The target is UPF0125 protein PCNPT3_07540 from Alteromonadales: MSEMIDIEVVYGLPHKQVLLSVSVPEGSSIEQSLHLSGITQHFPQIIISEAKVGIFSRIEKLDYTLKAGDRIEIYRPLTADPKEMRKLRAAKMAQKNK

The starting binder is a nanobody: EVQLVESGGGLVQPGGSLTLSCAASGFTFSIDSMAWYRQAPGKKRELVAGINDRGTTNYADSVKGRFTISRDNAKNSVYLQMNSLRAEDTAVYYCAASVYDVDLGEILSYWGQGTLVTVSS

The predicted pose of the binder on its target:
């Protein structure tokens, strides 16, 4: 029958990062699991319905069905000093594989 | 500079084995996840196996029991042991990493250039 699976949620800012472990019903989506995880209690600025998320470096839709052991990665939009972040990202992107 | 370098691809007979390696540089493993993806001609890139910093693994159903992902944090490397290879495993295999970048304060994704695995008699 329906079983619980263990998954993780990770998000961070320069001085604060959180890795949450949560049990969710088998068949849960990323969106449902983000709500169950309590991540917005740690980062109230996260709007789950608009979050950019991924698993193992691949961007996924919020309706993606999780598997046991998945780690939901929440990607941050540019929210700090936009000029400084743009400069840092440009430098990192120049190192990207072709 | 962050770099992912795959190696170990080649030509192998059905039923054979290969070990792929992915050496990472430009960051120290901490809170991260690494994965192997593959893309066969005419198909979408698919997850083969993943492993995070806590050692939790995830495998595609098509490779369970045949492939094993592992990591060596001291060498900043991830490995994919591929056993009982089949023709349908033929693909370009890509190493990928999701890494928390302390300087930017965010999770960044990196991809290698790929290594070709051909399973043919």
């Amino acid at each position: 029958m329906s079983e619980m699976i263990d998954i993780e949620v990770v998000y961070g800012l320069p001085h604060k990062q959180v890795l949450l472990s949560v049990s969710v019903p088998e068949g849960s989506s990323i969106e449902q699991s983000l709500h169950l995880s309590g991540i917005t209690q740690h980062f109230p600025q996260i709007i789950i319905s608009e979050a950019k998320v991924g698993i193992f470096s691949r961007i996924e839709k919020l309706d993606y069905t999780l598997k046991a052991g998945d780690r939901i990665e929440i990607y941050r939009p540019l929210t700090a000093d936009p000029k400084e972040m743009r400069k840092l990202r440009a430098a990192k992107m120049a190192q990207k594989n072709k | 500079e962050v770099q992912l370098v795959e190696s170990g691809g080649g030509l192998v007979q059905p039923g054979g084995s290969l070990t792929l390696s992915c050496a990472a540089s430009g960051f120290t493993f901490s809170i991260d996840s690494m994965a192997w993806y593959r893309q066969a001609p005419g198909k979408k890139r698919e997850l083969v196996a993943g492993i995070n910093d806590r050692g939790t693994t995830n495998y595609a159903d098509s490779v369970k029991g045949r492939f094993t992902i592992s990591r060596d944090n001291a060498k900043n490397s991830v490995y994919l042991q591929m056993n009982s290879l089949r023709a349908e495993d033929t693909a370009v295999y890509y190493c990928a990493a999701s890494v928390y970048d302390v300087d930017l304060g965010e999770i960044l994704s990196y991809w290698g250039q790929g290594t070709l695995v051909t399973v043919s008699s």

The site spans target strands carrying V10, Q17, R71 and E73, and neighbouring loops that include F56, S57 and D70. Numbering is sequential along each chain, not by an antibody scheme. Nothing here is measured: all structures and effects on binding are computed. Each round compares one mutation with the parent, the best design so far.

Is binding preserved, improved, or reduced following S98E in CDR3? Reduced, by prediction. The parent's serine hydrogen-bonds to target S57 and E73. The variant cannot be placed reliably, but glutamate probably crowds this spot and brings a negative charge close to E73. Serine stays.

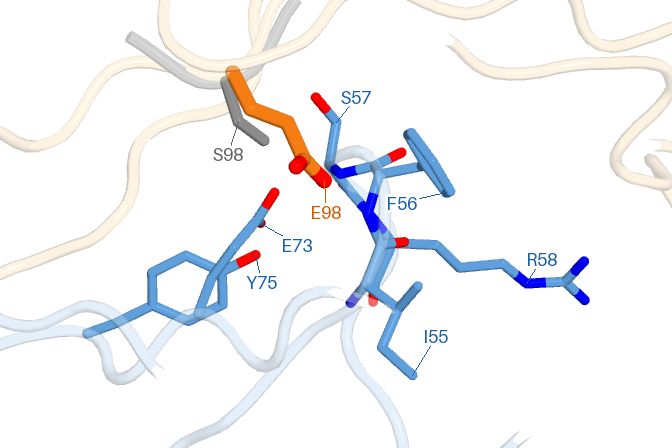
S98E is overlaid on the parent's pose near target S57 and E73, with the old side chain gray, the new one orange and target residues blue. In every panel, a dashed line is a polar contact in that particular model; some don't hold up in repeat predictions, and the text doesn't count them.

Would I31W in CDR1 be considered an affinity-maturing change? No, predicted affinity stays flat. Isoleucine rests against target Q17, and tryptophan also reaches V10 and L19. However, binder S33 loses its hydrogen bond to target E73, and binder R54 leaves target L19. Gains and losses may cancel, and isoleucine stays.

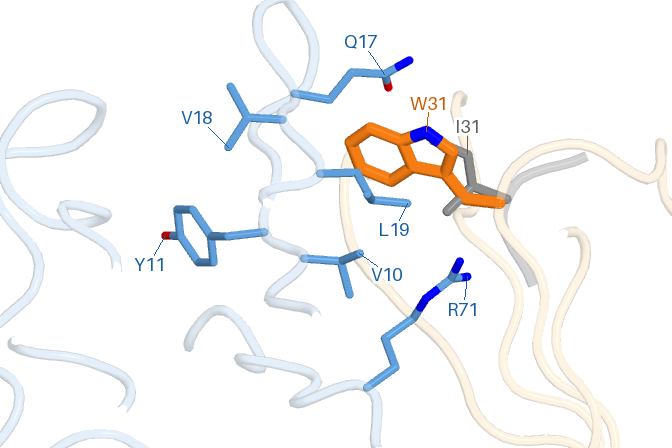
I31W is shown with target V10, Q17 and L19.

Does S33K in CDR1 render the binder less effective? Yes, it is predicted to bind less well. Serine lies against target F56 and hydrogen-bonds to E73. Lysine might seem a good partner for that glutamate, but no reliable pose emerges, perhaps because the side chain is too long. The mutation is dropped.

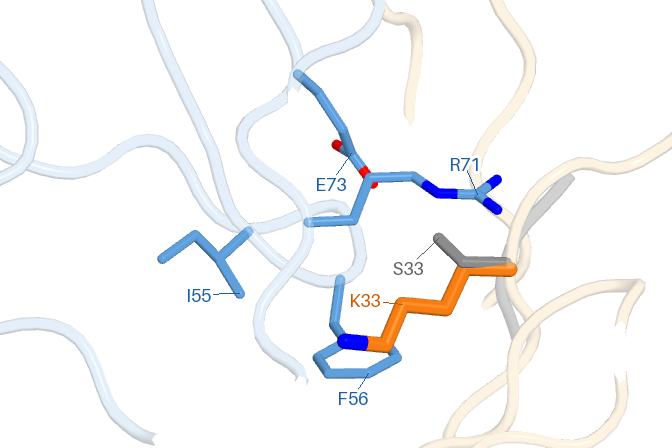
S33K is overlaid on the parent's pose near target F56 and E73.

Is binding preserved, improved, or reduced following N58R in CDR2? Greatly improved, by prediction. Asparagine touches target F56 and hydrogen-bonds to D70. Arginine keeps the F56 contact, forms a salt bridge with D70, hydrogen-bonds to target Y64 and lies along K67. Its reach and charge pairing apparently outweigh having the positive K67 nearby. This variant becomes the parent.

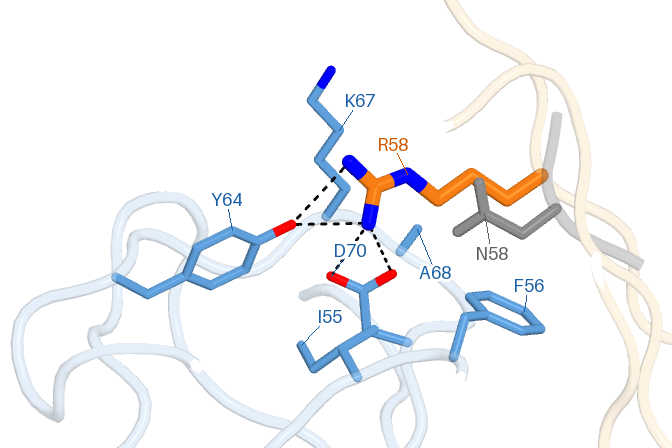
N58R is shown with target F56, Y64, K67 and D70.

Would N52T in CDR2 count as affinity-maturing? Yes, it is predicted to mature affinity. Asparagine rests on target R71, whereas the branched threonine touches both R71 and F56. Elsewhere, binder D61 gains a salt bridge to target K67, while binder D103 loses one to target K92 and binder S33 loses its bond to target E73. Fuller coverage of the aromatic ring may contribute to the gain. N52T is carried forward.

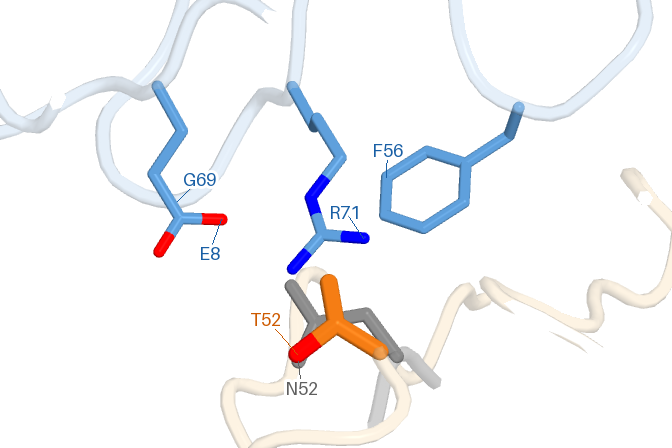
N52T is shown with target F56 and R71.

Does D103N in CDR3 render the binder less effective? No, it is modelled as about equally effective. In this parent, aspartate only grazes target P14 and H15, and asparagine finds no lasting partner. The charge seems dispensable, and the round leaves the parent unchanged.

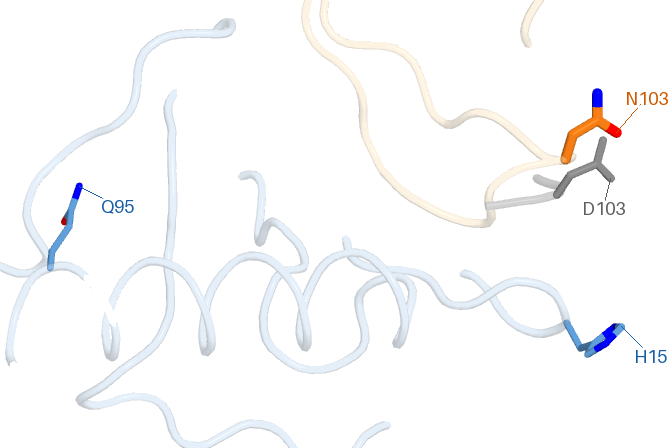
D103N is shown with target H15 and Q95.

Is binding preserved, improved, or reduced following E106V in CDR3? Preserved, as computed. Glutamate leans on target R76 and hydrogen-bonds to its backbone. Valine keeps the packing without the bond, suggesting that the bond adds little. The parent stands.

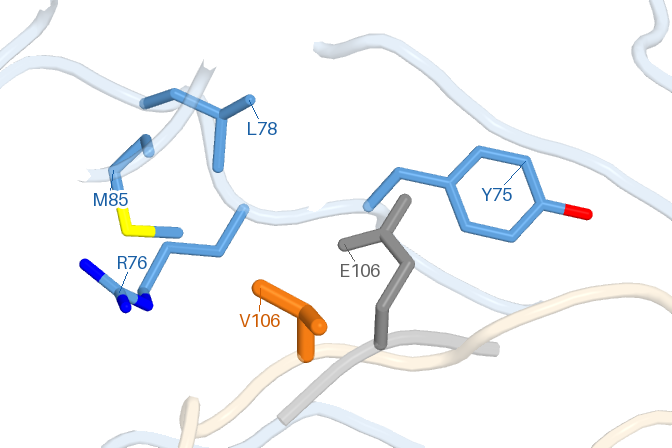
E106V is shown with target Y75 and R76.

Would S33P be an affinity-maturing change? No, it erodes predicted affinity. Both residues touch target F56, but binder R54 loses contact with target L19, and binder E106 loses its bond to target R76. Proline restricts the backbone and lacks an amide hydrogen, so it may distort CDR1 and its neighbours. Serine is retained.

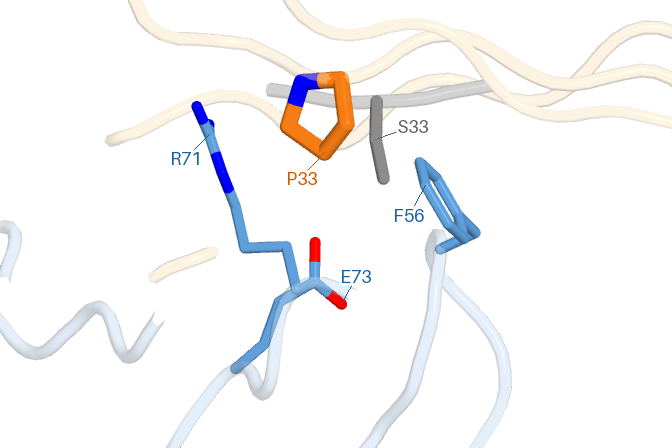
S33P is shown with target F56, R71 and E73.

Does T56V in CDR2 make the binder less effective? No, predicted binding is about the same. Threonine and valine have similar shapes and both sit against target G69, so the hydroxyl appears unnecessary. The parent keeps threonine.

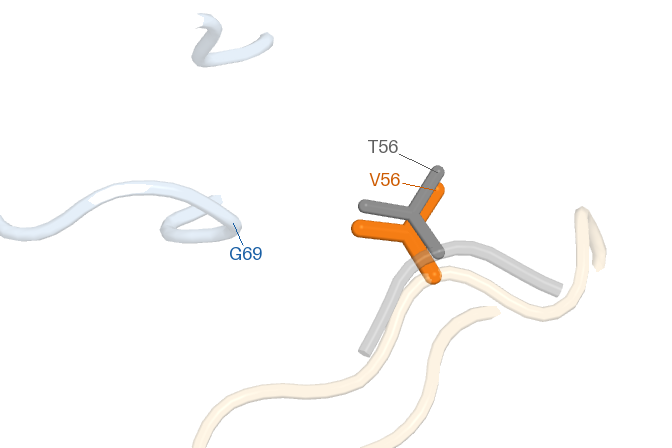
T56V is shown with target G69.

Is binding preserved, improved, or reduced following S98N? Sharply reduced, by prediction. Serine uses its backbone and hydroxyl in a network of hydrogen bonds with target S57 and E73. Asparagine still bonds to the S57 side chain, but the backbone bonds and the link to E73 disappear, as does binder S109's bond to S57. Together with the glutamate round, this suggests a space suited to a small polar residue. Serine stays.

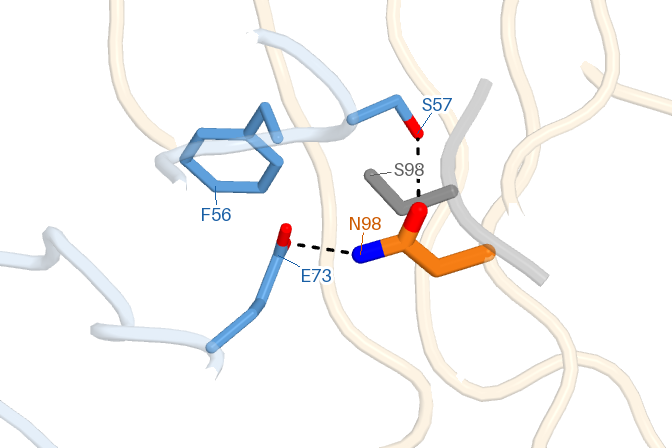
S98N is shown with target F56, S57 and E73.

Would Y100F in CDR3 be considered affinity-maturing? No, computed affinity stays flat. Both rings lie against target G12 and Q17, but phenylalanine gives up hydrogen bonds to the target backbone at L13, H15 and K16. The ring seems to matter more, perhaps because water can replace those bonds. The parent is unchanged.

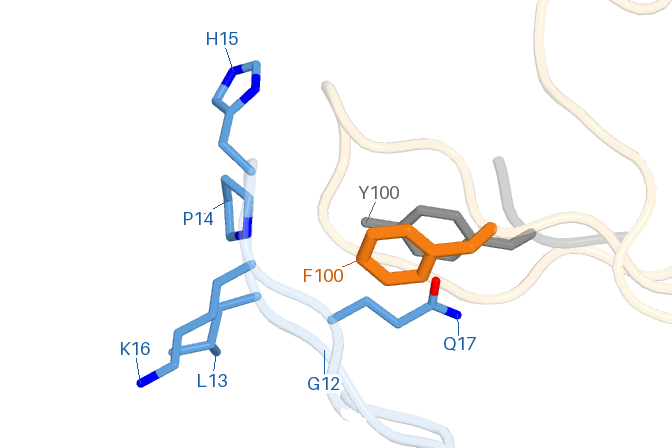
Y100F is shown with target G12 through Q17.

Does D53W in CDR2 render the binder less effective? Yes, it is predicted to be far less effective. Aspartate forms a salt bridge with target R71, while tryptophan makes no persistent target contact. Binder D32 pairs with R71 instead, without rescuing the design. The lost charge, the added bulk or both may be responsible, and aspartate stays.

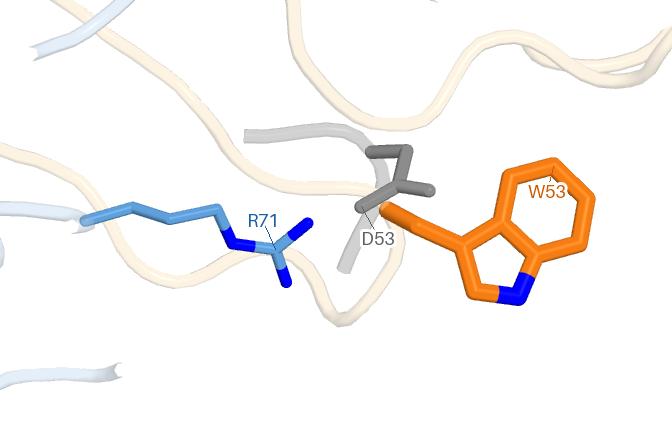
D53W is shown with target R71.

Is binding preserved, improved, or reduced following M34F in CDR1? Improved, by prediction. Either residue only brushes target F56, and binder Y37 stops packing against that ring, so the contacts do not explain the gain. This position usually faces the nanobody core, where phenylalanine might steady the loop. M34F joins the parent.

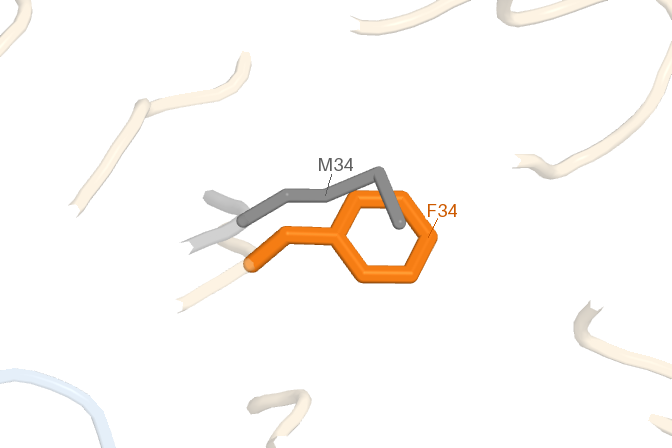
M34F is shown with no target residue close enough to draw.

Would A96L at the base of CDR3 count as affinity-maturing? No, it severely erodes predicted affinity. Alanine scarcely meets target S57, and leucine only skims F56 and S57, yet the binder shifts position. Binder A97 and S98 lose their backbone bonds to S57, and binder Y37 loses its bond to target I55. New contacts from binder Y100 and D101 do not compensate. The extra bulk probably disturbs how CDR3 sits, and alanine is kept.

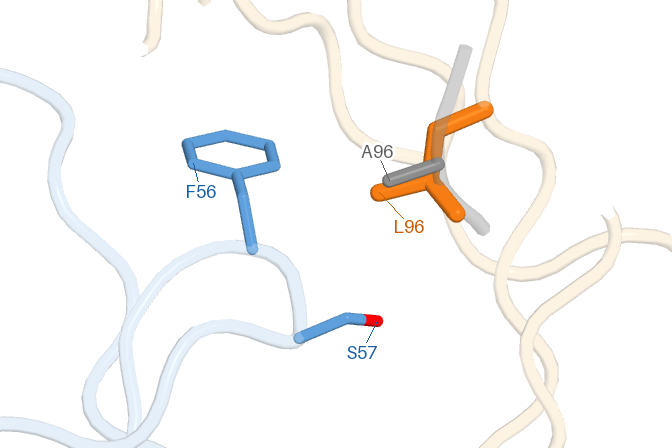
A96L is shown with target F56 and S57.

Does E106Q make the binder less effective? No, it is expected to bind about equally well. Glutamine retains both the packing and the hydrogen bond with target R76. Binder D101 and L104 gain contacts with target K87, to no evident benefit. As in the valine round, the negative charge appears optional. The parent stands.

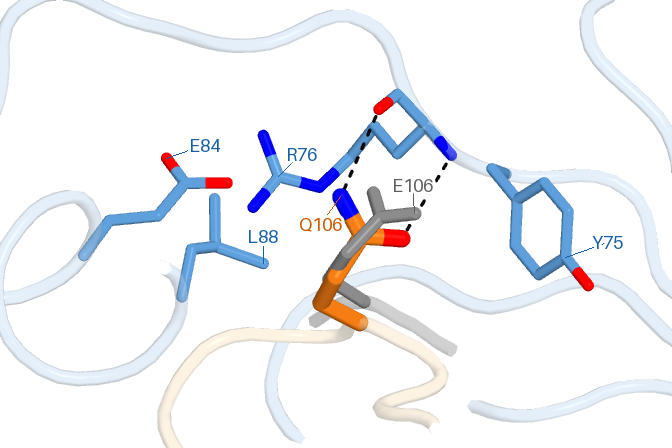
E106Q is shown with target Y75, R76, E84 and L88.

Is binding preserved, improved, or reduced following G105W in CDR3? Greatly reduced, as computed. Glycine makes only glancing contact with target G12, L13, P14 and R76. Tryptophan presses against L13 and P14, but binder V102 loses its packing and backbone hydrogen bond with target H15. The loop may need glycine's small size or flexibility to make that pairing. Glycine stays.

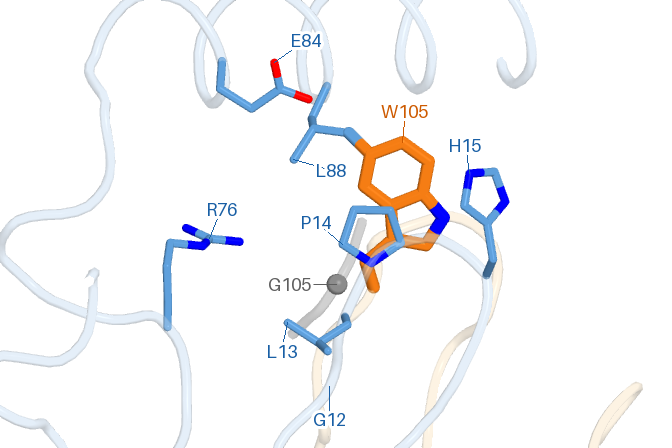
G105W is shown with target L13, P14, H15 and R76.

The best design is N52T+N58R+M34F, predicted to bind far better than the start and with a confidently modelled interface: EVQLVESGGGLVQPGGSLTLSCAASGFTFSIDSFAWYRQAPGKKRELVAGITDRGTTRYADSVKGRFTISRDNAKNSVYLQMNSLRAEDTAVYYCAASVYDVDLGEILSYWGQGTLVTVSS

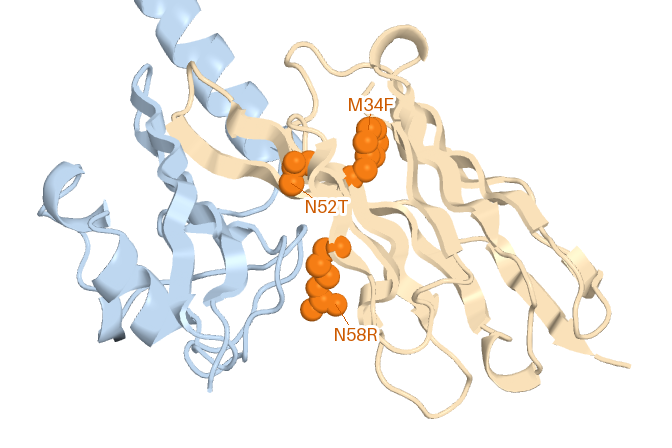
The final complex shows the target in pale blue, the binder in pale orange and the mutated side chains as orange spheres.

The predictions favor a binder that surrounds target F56 and hydrogen-bonds closely to S57. Binder S33, A35, L47, T52 and R58 gather around the ring, while A97, S98 and S109 hold S57. In CDR2 they favor complementary charges, with a long arginine at 58 for target D70 and an aspartate at 53 for target R71, alongside a compact threonine at 52. Phenylalanine is preferred to methionine at binder position 34, possibly for internal support.

The binder has more latitude at 31, 56, 103 and 106, and either tyrosine or phenylalanine serves at 100. The predictions argue against enlarging binder S98, A96 or G105, putting lysine or proline at 33, or trading D53 for a bulky aromatic. Added contacts do not appear to repay the loss of backbone hydrogen bonds to target S57 or H15.